# Reading mutations in an antibody Fv against a Lactobacillales protein

The target is a carboxymuconolactone decarboxylase-like domain-containing protein from Lactobacillales.

Target sequence: MEDRYSQGFNKMESQLGESGKSILASFPEKFEDIGKYILEFVFADLGGRNILEDKYREMITIVSLISQGDTANQLKLHISCALDAGLTENEVAETIIQCVPHVGFPKVLNAISIASFVFEQRNEDENE

Starting Fv, numbered sequentially along each chain: VH: QVQLVQSGAEVKKPGASVKVSCKASGYTSQNYFMHWVRQAPGQGLEWIGYILINGGVTYYNQKFKNRVTMTRDTSTSTAYMELSRLRSEDTAVYYCARLLILLFREGSPQYIWGQGTTLTVSS VL: DIQMTQSPSSLSASVGDRVTITCKASQSLYSFFINWLNWYQQKPGKAPKLLIYAGSNLQSGVPSRFSGSGSGTDFTLTISPVQAEDFATYYCQQSLKFPYTFGAGTKLELK

Modelled complex:
């Protein structure tokens, strides 16, 4: 039976690959425990729950980040994760559109800019 | 400064095992990956695997078919790589290295290689 | 596994020349906004030394005569002008997917 740290690492690695490992390794010594909390709580404890598929968890995360605002870097990361988890670009776009009545246009406009960047980058990669 | 110091050269016969050590000196975070890479004489570089020092999670190149085990001792800041059922083609210089190259922040050096440990496998 | 095809296998140059070394990956190395491609220099009896990371970023302490370019599957290391200390073997390496893989190397020799 694996401990929560190892379970979290394996889950993180499956969703984020090298980007996740780079993020984990980037925390300064004073903030190392943030990496532990992310692996154990976010990826093992919550990510290990099997009622919602990963793509729906990512949709929830996208909506939460849009609502908080000032989350551009995390929103960019999680839109990429959502697409990897099986959301289509149309489903991501619709998720953002449906936020308008609840978070307002400014936050949605910022999210559109970020989503457009992610879509464009993934299409360029495919069409090299 | 952070340095990686490896154990000395080894001469082994086919079928034996070898355990190479890699001691990190200097103050470092435990939140890093130690990679092992080998280089046969006159040949290129071949990645063997890694161990995440904090927590001990490992990933091995399938080419080594369960012949490799990586461990660490955090109290002595030392990582180990053990290779079993040695063959003559395992003759190589074995490096430990910190190879996680991209940080999303300015931080400590992550690009450090040990001096290498020469393994000779011959009958 | 991602195959890394490096060319040429060797080349000769004089001090002052401009040289280019290419590296082609069997699949795109661009993921999460990063090209997961590194360049190393290795001299006989020494461990490899990182020159370029993430396709084009110069490692601290590496002279600006080294540069990396390219994206996706096609990458280039350029040395201009070549100095006497640059005669060595050069490797590209992908760090996108395990197993990490290296190109076969390019030996740069004095003409």
């Amino acid at each position: 039976m694996e401990d929560r740290y190892s379970q979290g690492f394996n889950k993180m690695e499956s969703q984020l690959g090298e980007s996740g490992k780079s993020i984990l390794a980037s925390f300064p010594e004073k903030f190392e425990d943030i990496g532990k909390y992310i692996l154990e709580f976010v990826f093992a404890d919550l990510g290990g729950r099997n009622i919602l598929e990963d793509k729906y968890r990512e949709m929830i995360t996208i909506v939460s980040l849009i609502s908080q605002g000032d989350t551009a870097n995390q929103l960019k990361l999680h839109i990429s994760c959502a697409l990897d988890a099986g959301l289509t670009e149309n489903e991501v776009a619709e998720t953002i559109i449906q936020c308008v009545p609840h978070v307002g246009f400014p936050k949605v406009l910022n999210a559109i800019s970020i989503a457009s960047f992610v879509f464009e980058q993934r299409n360029e990669d495919e069409n090299e | 400064q952070v340095q990686l110091v490896q154990s000395g050269a080894e001469v082994k016969k086919p079928g034996a095992s070898v355990k190479v050590s890699c001691k990190a000196s200097g103050y470092t975070s435990q939140n890093y990956f130690m990679h092992w890479v080998r280089q046969a004489p006159g040949q290129g570089l071949e990645w063997i695997g890694y161990i995440l020092i904090n927590g001990g999670v490992t990933y091995y190149n399938q080419k080594f078919k369960n012949r490799v085990t990586m461990t660490r001792d955090t109290s002595t800041s030392t990582a180990y790589m053990e290779l079993s059922r040695l063959r003559s083609e395992d003759t190589a210089v074995y490096y430990c290295a910190r190879l996680l190259i991209l940080l999303f922040r300015e931080g400590s050096p992550q690009y450090i290689w040990g001096q290498g440990t020469t393994l000779t496998v011959s009958s | 596994d991602i195959q890394m095809t490096q060319s040429p296998s060797s080349l000769s140059a004089s001090v002052g020349d401009r040289v280019t070394i290419t590296c082609k990956a069997s699949q795109s190395l661009y993921s999460f906004f990063i090209n997961w491609l590194n360049w190393y220099q290795q001299k006989p009896g020494k461990a490899p030394k990182l020159l370029i990371y993430a396709g084009s970023n110069l490692q601290s302490g590496v002279p600006s005569r080294f540069s990396g370019s390219g994206s996706g599957t096609d990458f280039t290391l350029t040395i201009s002008p070549v100095q006497a200390e640059d005669f060595a073997t050069y490797y590209c390496q992908q760090s996108l997917k395990f197993p990490y893989t290296f190109g076969a190397g390019t030996k740069l020799e004095l003409k």

However plausible they look, the structures and binding effects here are computed predictions, not measurements.

## 1. Heavy F33D

After heavy F33D, how well does the binder bind? Probably far less well than the starting design, which remains the running best.

Heavy Phe33, in CDR-H1, rests against the target's Phe9 and Lys21. Aspartate could in principle pair with the lysine, but the variant cannot be placed reliably on the target. A short, charged side chain is likely a poor substitute for a ring covering nonpolar surface.

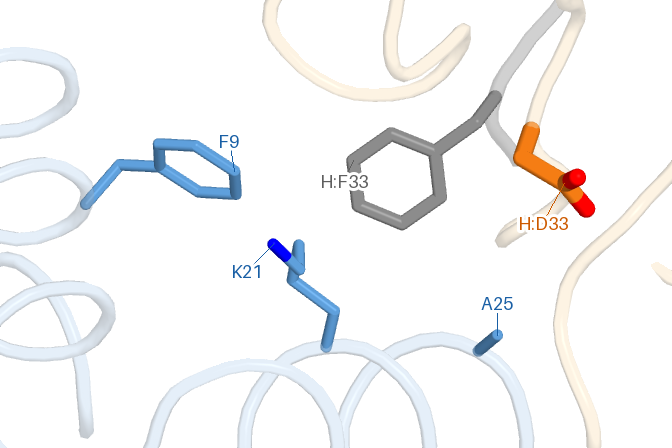
Heavy F33D, with the old side chain in gray, the new one in orange, and target Phe9, Lys21 and Ala25 in blue. In every panel, a dashed line is a polar contact in that particular model; only those that persist from model to model count as bonds in the text.

## 2. Heavy N31E

Is the heavy N31E variant worse at binding than the running best? Yes, it is predicted to be far worse.

Heavy Asn31, in CDR-H1, only brushes the target's Tyr5, Leu24, Ala25 and Glu32. The variant has no dependable modelled complex, but the longer glutamate may crowd this spot and repel target Glu32.

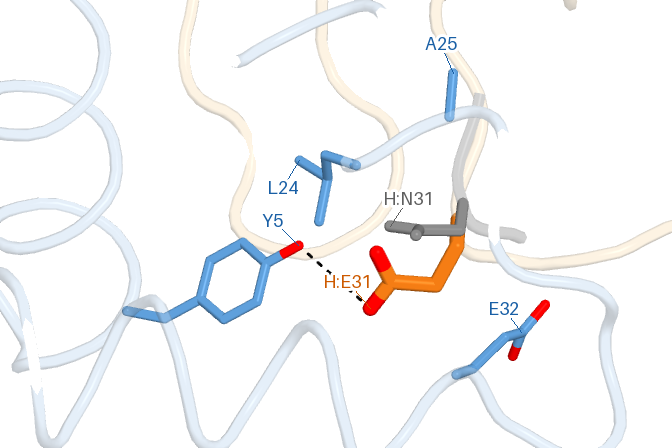
Heavy N31E with target Tyr5, Leu24, Ala25 and Glu32.

## 3. Heavy L103H

Is binding lower or higher after heavy L103H? Much lower, according to the prediction.

Heavy Leu103, in CDR-H3, makes only glancing contact with the target's Ser22 and Ser26, and the variant's placement is uncertain. Such light contacts do not explain so large a loss. The leucine may help shape the loop.

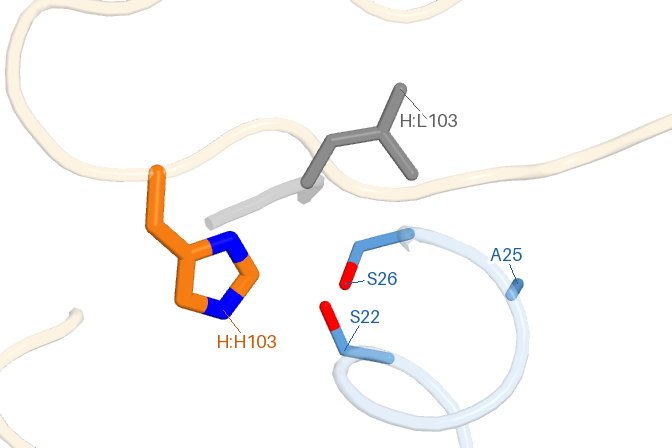
Heavy L103H, overlaid on the earlier design's pose, with target Ser22, Ala25 and Ser26.

## 4. Light F32I

In deciding which designs to keep, should we expect light F32I to bind worse than the running best? Yes, it is expected to bind worse.

Light Phe32, in CDR-L1, nestles among the target's Leu16, Ser19, Leu77, Ser80 and Cys81, all in helices. Isoleucine yields no trustworthy arrangement. Although hydrophobic, it probably lacks the reach and flat face to fill this site.

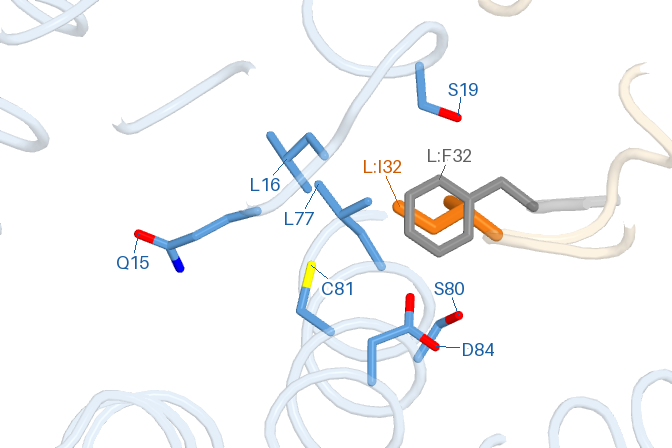
Light F32I with target residues including Leu16, Ser19, Leu77, Ser80 and Cys81.

## 5. Heavy R105D

Is complex formation favored or disfavored by heavy R105D? It is predicted to be disfavored.

Heavy Arg105, in CDR-H3, hydrogen-bonds to the backbone of target Ser26 and lies against that residue and target Pro28. The new contacts are uncertain, but an aspartate side chain is much shorter and cannot donate that bond, which may explain the loss.

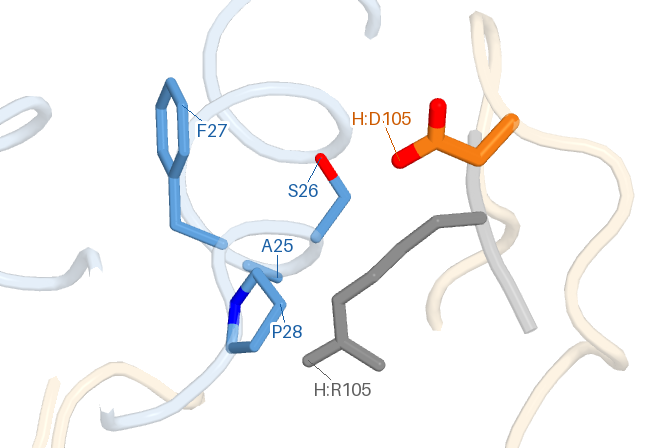
Heavy R105D with target Ala25, Ser26, Phe27 and Pro28.

## 6. Heavy N31V

How well does the binder bind with heavy N31V? Probably less well than before.

Valine replaces the amide that grazes target Tyr5, Leu24, Ala25 and Glu32, and no clear binding mode emerges. The loss is smaller than with glutamate. Since both an acidic and a nonpolar replacement fare poorly, asparagine's compact, neutral, polar character likely matters.

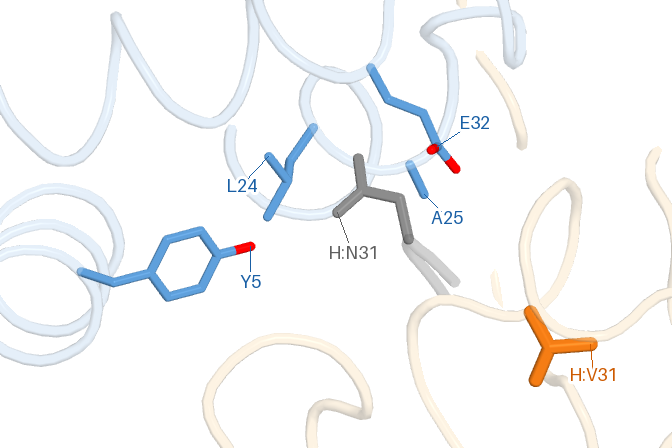
Heavy N31V, overlaid on the earlier design's pose, with target Tyr5, Leu24, Ala25 and Glu32.

## 7. Light Y100L

Does light Y100L bind worse than the running best? Yes, its computed binding is worse, so the starting design stays.

Light Tyr100, in CDR-L3, leans on target Glu18 and hydrogen-bonds to it. The variant cannot be positioned with confidence. Leucine has neither ring nor hydroxyl, so it presumably leaves the carboxylate short of a partner.

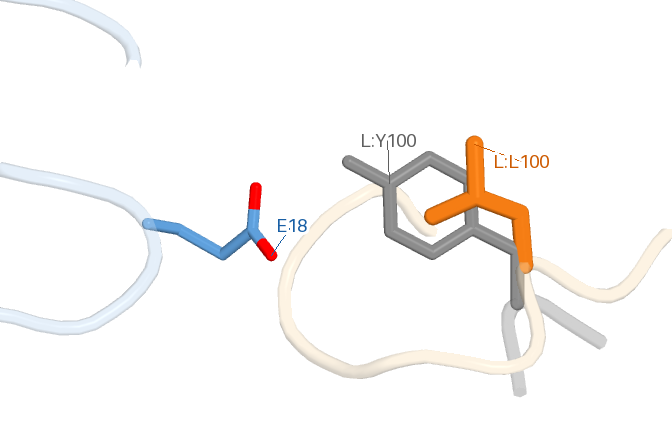
Light Y100L with target Glu18.

## 8. Heavy N54R

Does binding fall or rise after heavy N54R? It is predicted to rise, and this variant becomes the running best.

Heavy Asn54, in CDR-H2, scarcely reaches target Tyr5. Arginine extends along the target's Tyr5 and Lys36 and forms a salt bridge with its Asp33. The gain plausibly comes from combining length with a complementary charge.

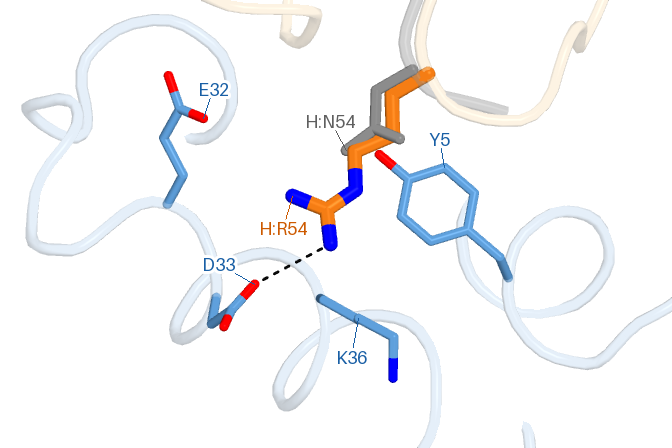
Heavy N54R with target Tyr5, Glu32, Asp33 and Lys36.

## 9. Light F98D

Should adding light F98D make the running best bind worse? No, it is expected to bind better, and the mutation is kept alongside heavy N54R.

Light Phe98, in CDR-L3, lies against target Lys21, whereas aspartate forms a salt bridge with it. Heavy Tyr50 also gains packing and a hydrogen bond with that lysine, and heavy Leu103 settles against target Ser22. These gains apparently outweigh placing a negative charge near the target's Glu13 and Glu18.

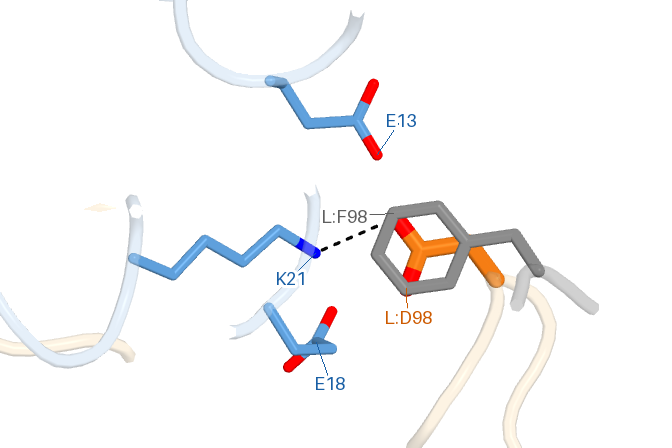
Light F98D with target Glu13, Glu18 and Lys21.

## 10. Heavy F104Y

Does heavy F104Y favor or disfavor the complex? Neither: predicted binding is about the same, and phenylalanine stays.

Either ring at this CDR-H3 position sits against target Ile23. The added hydroxyl appears to contribute little.

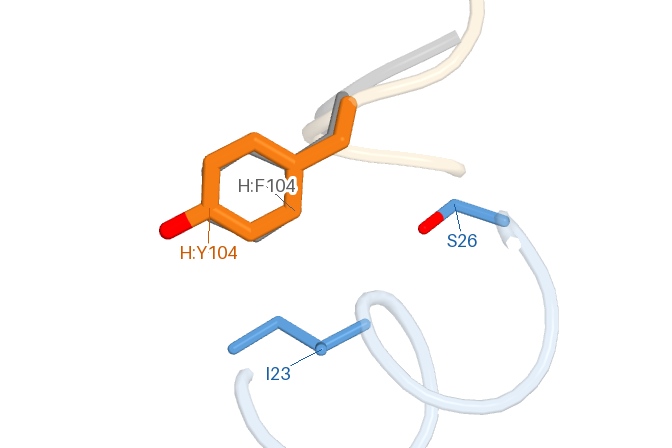
Heavy F104Y with target Ile23 and Ser26.

## 11. Heavy F33L

After heavy F33L, how well does the binder hold its target? Probably less well than the running best, so the mutation is dropped.

Like phenylalanine, leucine contacts target Phe9 and Lys21, but the hydrogen bond from heavy Tyr50 to that lysine disappears. Together with the aspartate result, this suggests that nonpolar character helps here and that a broad aromatic ring fits best.

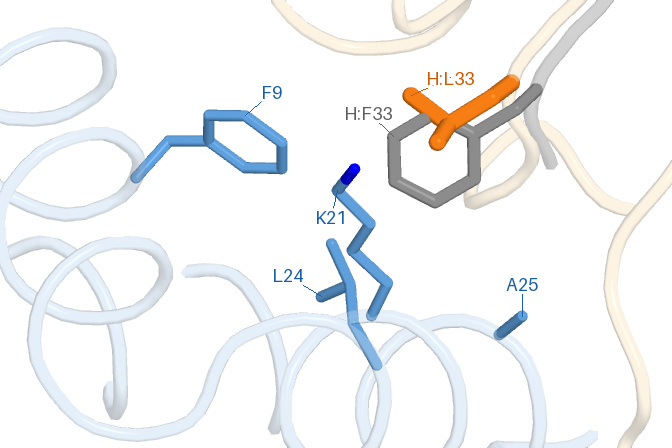
Heavy F33L with target Phe9, Lys21, Leu24 and Ala25.

## 12. Heavy L100T

Is heavy L100T worse at binding than the running best? No, it is predicted to be better, and it is carried forward.

Heavy Leu100, in CDR-H3, presses on target Lys21 and Ser22. Threonine only skims these and the target's Glu18 and Ala25. Meanwhile, heavy Phe33 gains contact with target Ala25, and light Trp36 with target Ser22, so the smaller residue may let its neighbors move closer. The hydrogen bond between heavy Tyr50 and target Lys21 is lost here too, which cautions against blaming it alone for the heavy F33L result.

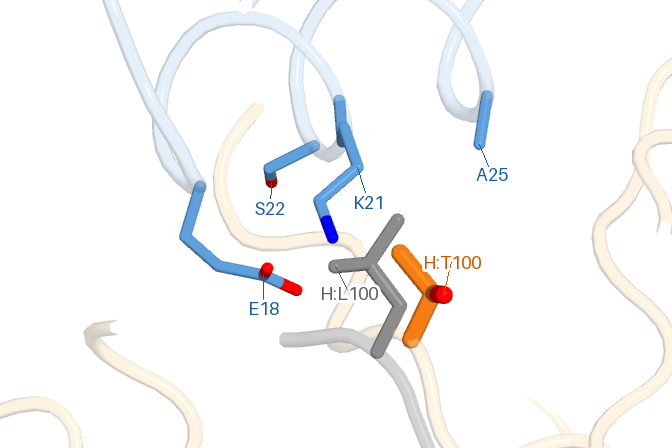
Heavy L100T with target Glu18, Lys21, Ser22 and Ala25.

## 13. Heavy Q30T

Is binding lower or higher after heavy Q30T? Neither; it is computed to be essentially the same, and glutamine stays.

In the running best, heavy Gln30 of CDR-H1 makes only marginal contact with target Glu32, as does threonine. This side chain seems to matter little.

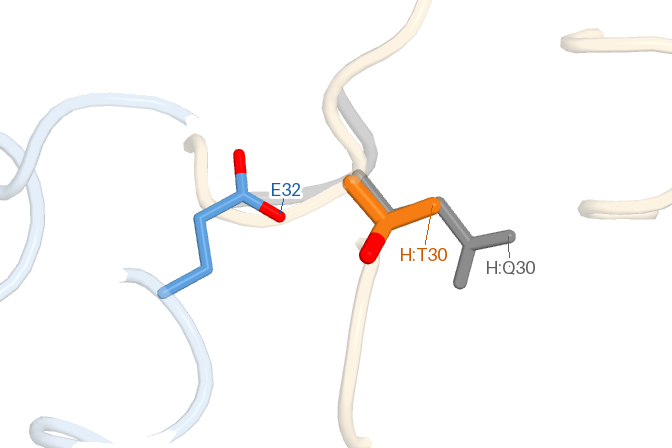
Heavy Q30T with target Glu32.

## 14. Heavy L102K

When choosing what to keep, should we expect heavy L102K to bind worse? No, it is modelled as comparable to the running best, which stays unchanged.

Heavy Leu102, in CDR-H3, touches target Ala25. Lysine keeps that contact and adds target Ser26, while heavy Phe33 loses its contact with the same alanine. The changes may roughly cancel.

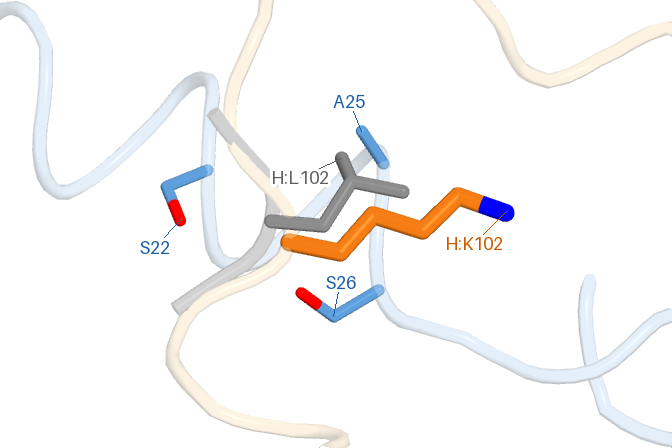
Heavy L102K with target Ser22, Ala25 and Ser26.

## 15. Light L96N

Is complex formation favored or disfavored by light L96N? It is favored in the prediction, and the mutation is kept.

At this CDR-L3 position, both leucine and asparagine are almost out of reach of target Glu18, so the contacts do not explain the gain. A polar residue may simply suit the loop better.

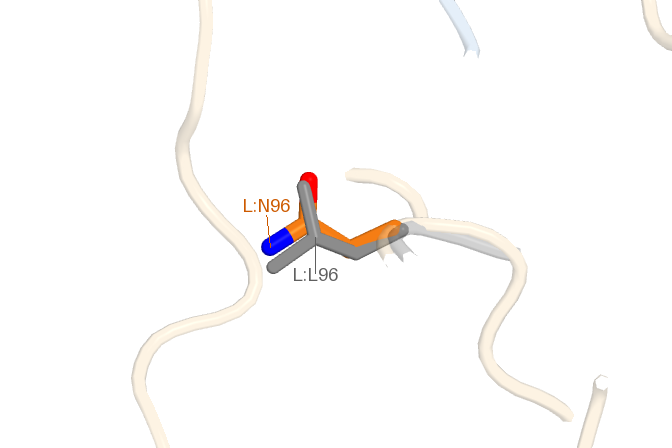
Light L96N, with no target residue close enough to be drawn.

## What this target wants from a binder

The best design overall carries heavy N54R and L100T with light F98D and L96N, and is predicted to bind far better than the start, with a confidently modelled interface.

Final sequence: VH: QVQLVQSGAEVKKPGASVKVSCKASGYTSQNYFMHWVRQAPGQGLEWIGYILIRGGVTYYNQKFKNRVTMTRDTSTSTAYMELSRLRSEDTAVYYCARLTILLFREGSPQYIWGQGTTLTVSS VL: DIQMTQSPSSLSASVGDRVTITCKASQSLYSFFINWLNWYQQKPGKAPKLLIYAGSNLQSGVPSRFSGSGSGTDFTLTISPVQAEDFATYYCQQSNKDPYTFGAGTKLELK

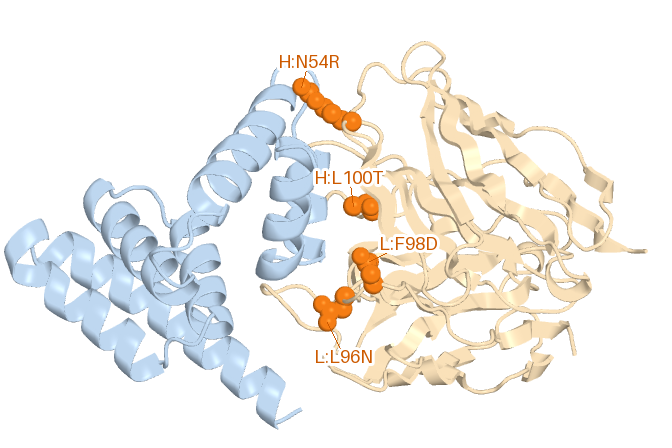
The final complex, with the target in pale blue, the binder in pale orange, and side chains that differ from the start as orange spheres.

The predictions favor aromatic rings against the target's helices: heavy Phe33 by target Phe9 and Lys21, light Phe32 by target Leu16 and Leu77, and light Tyr100 hydrogen-bonded to target Glu18. They also favor matched charges, with heavy Arg54 reaching target Asp33 and light Asp98 meeting target Lys21.

Heavy Asn31, Leu103 and Arg105 are worth preserving. In the final model, the first hydrogen-bonds to the backbone of target Leu24, the second makes a backbone hydrogen bond with target Ser22, and the third lies against target Ser26. Smaller polar residues are preferred over leucine at heavy 100 and light 96, while heavy 30, 102 and 104 each tolerate the one alternative tried.

The predictions argue against trading the key rings for aliphatic side chains, placing acids at heavy 31, 33 or 105, and using valine at heavy 31 or histidine at heavy 103. A residue with few contacts is not necessarily free to change.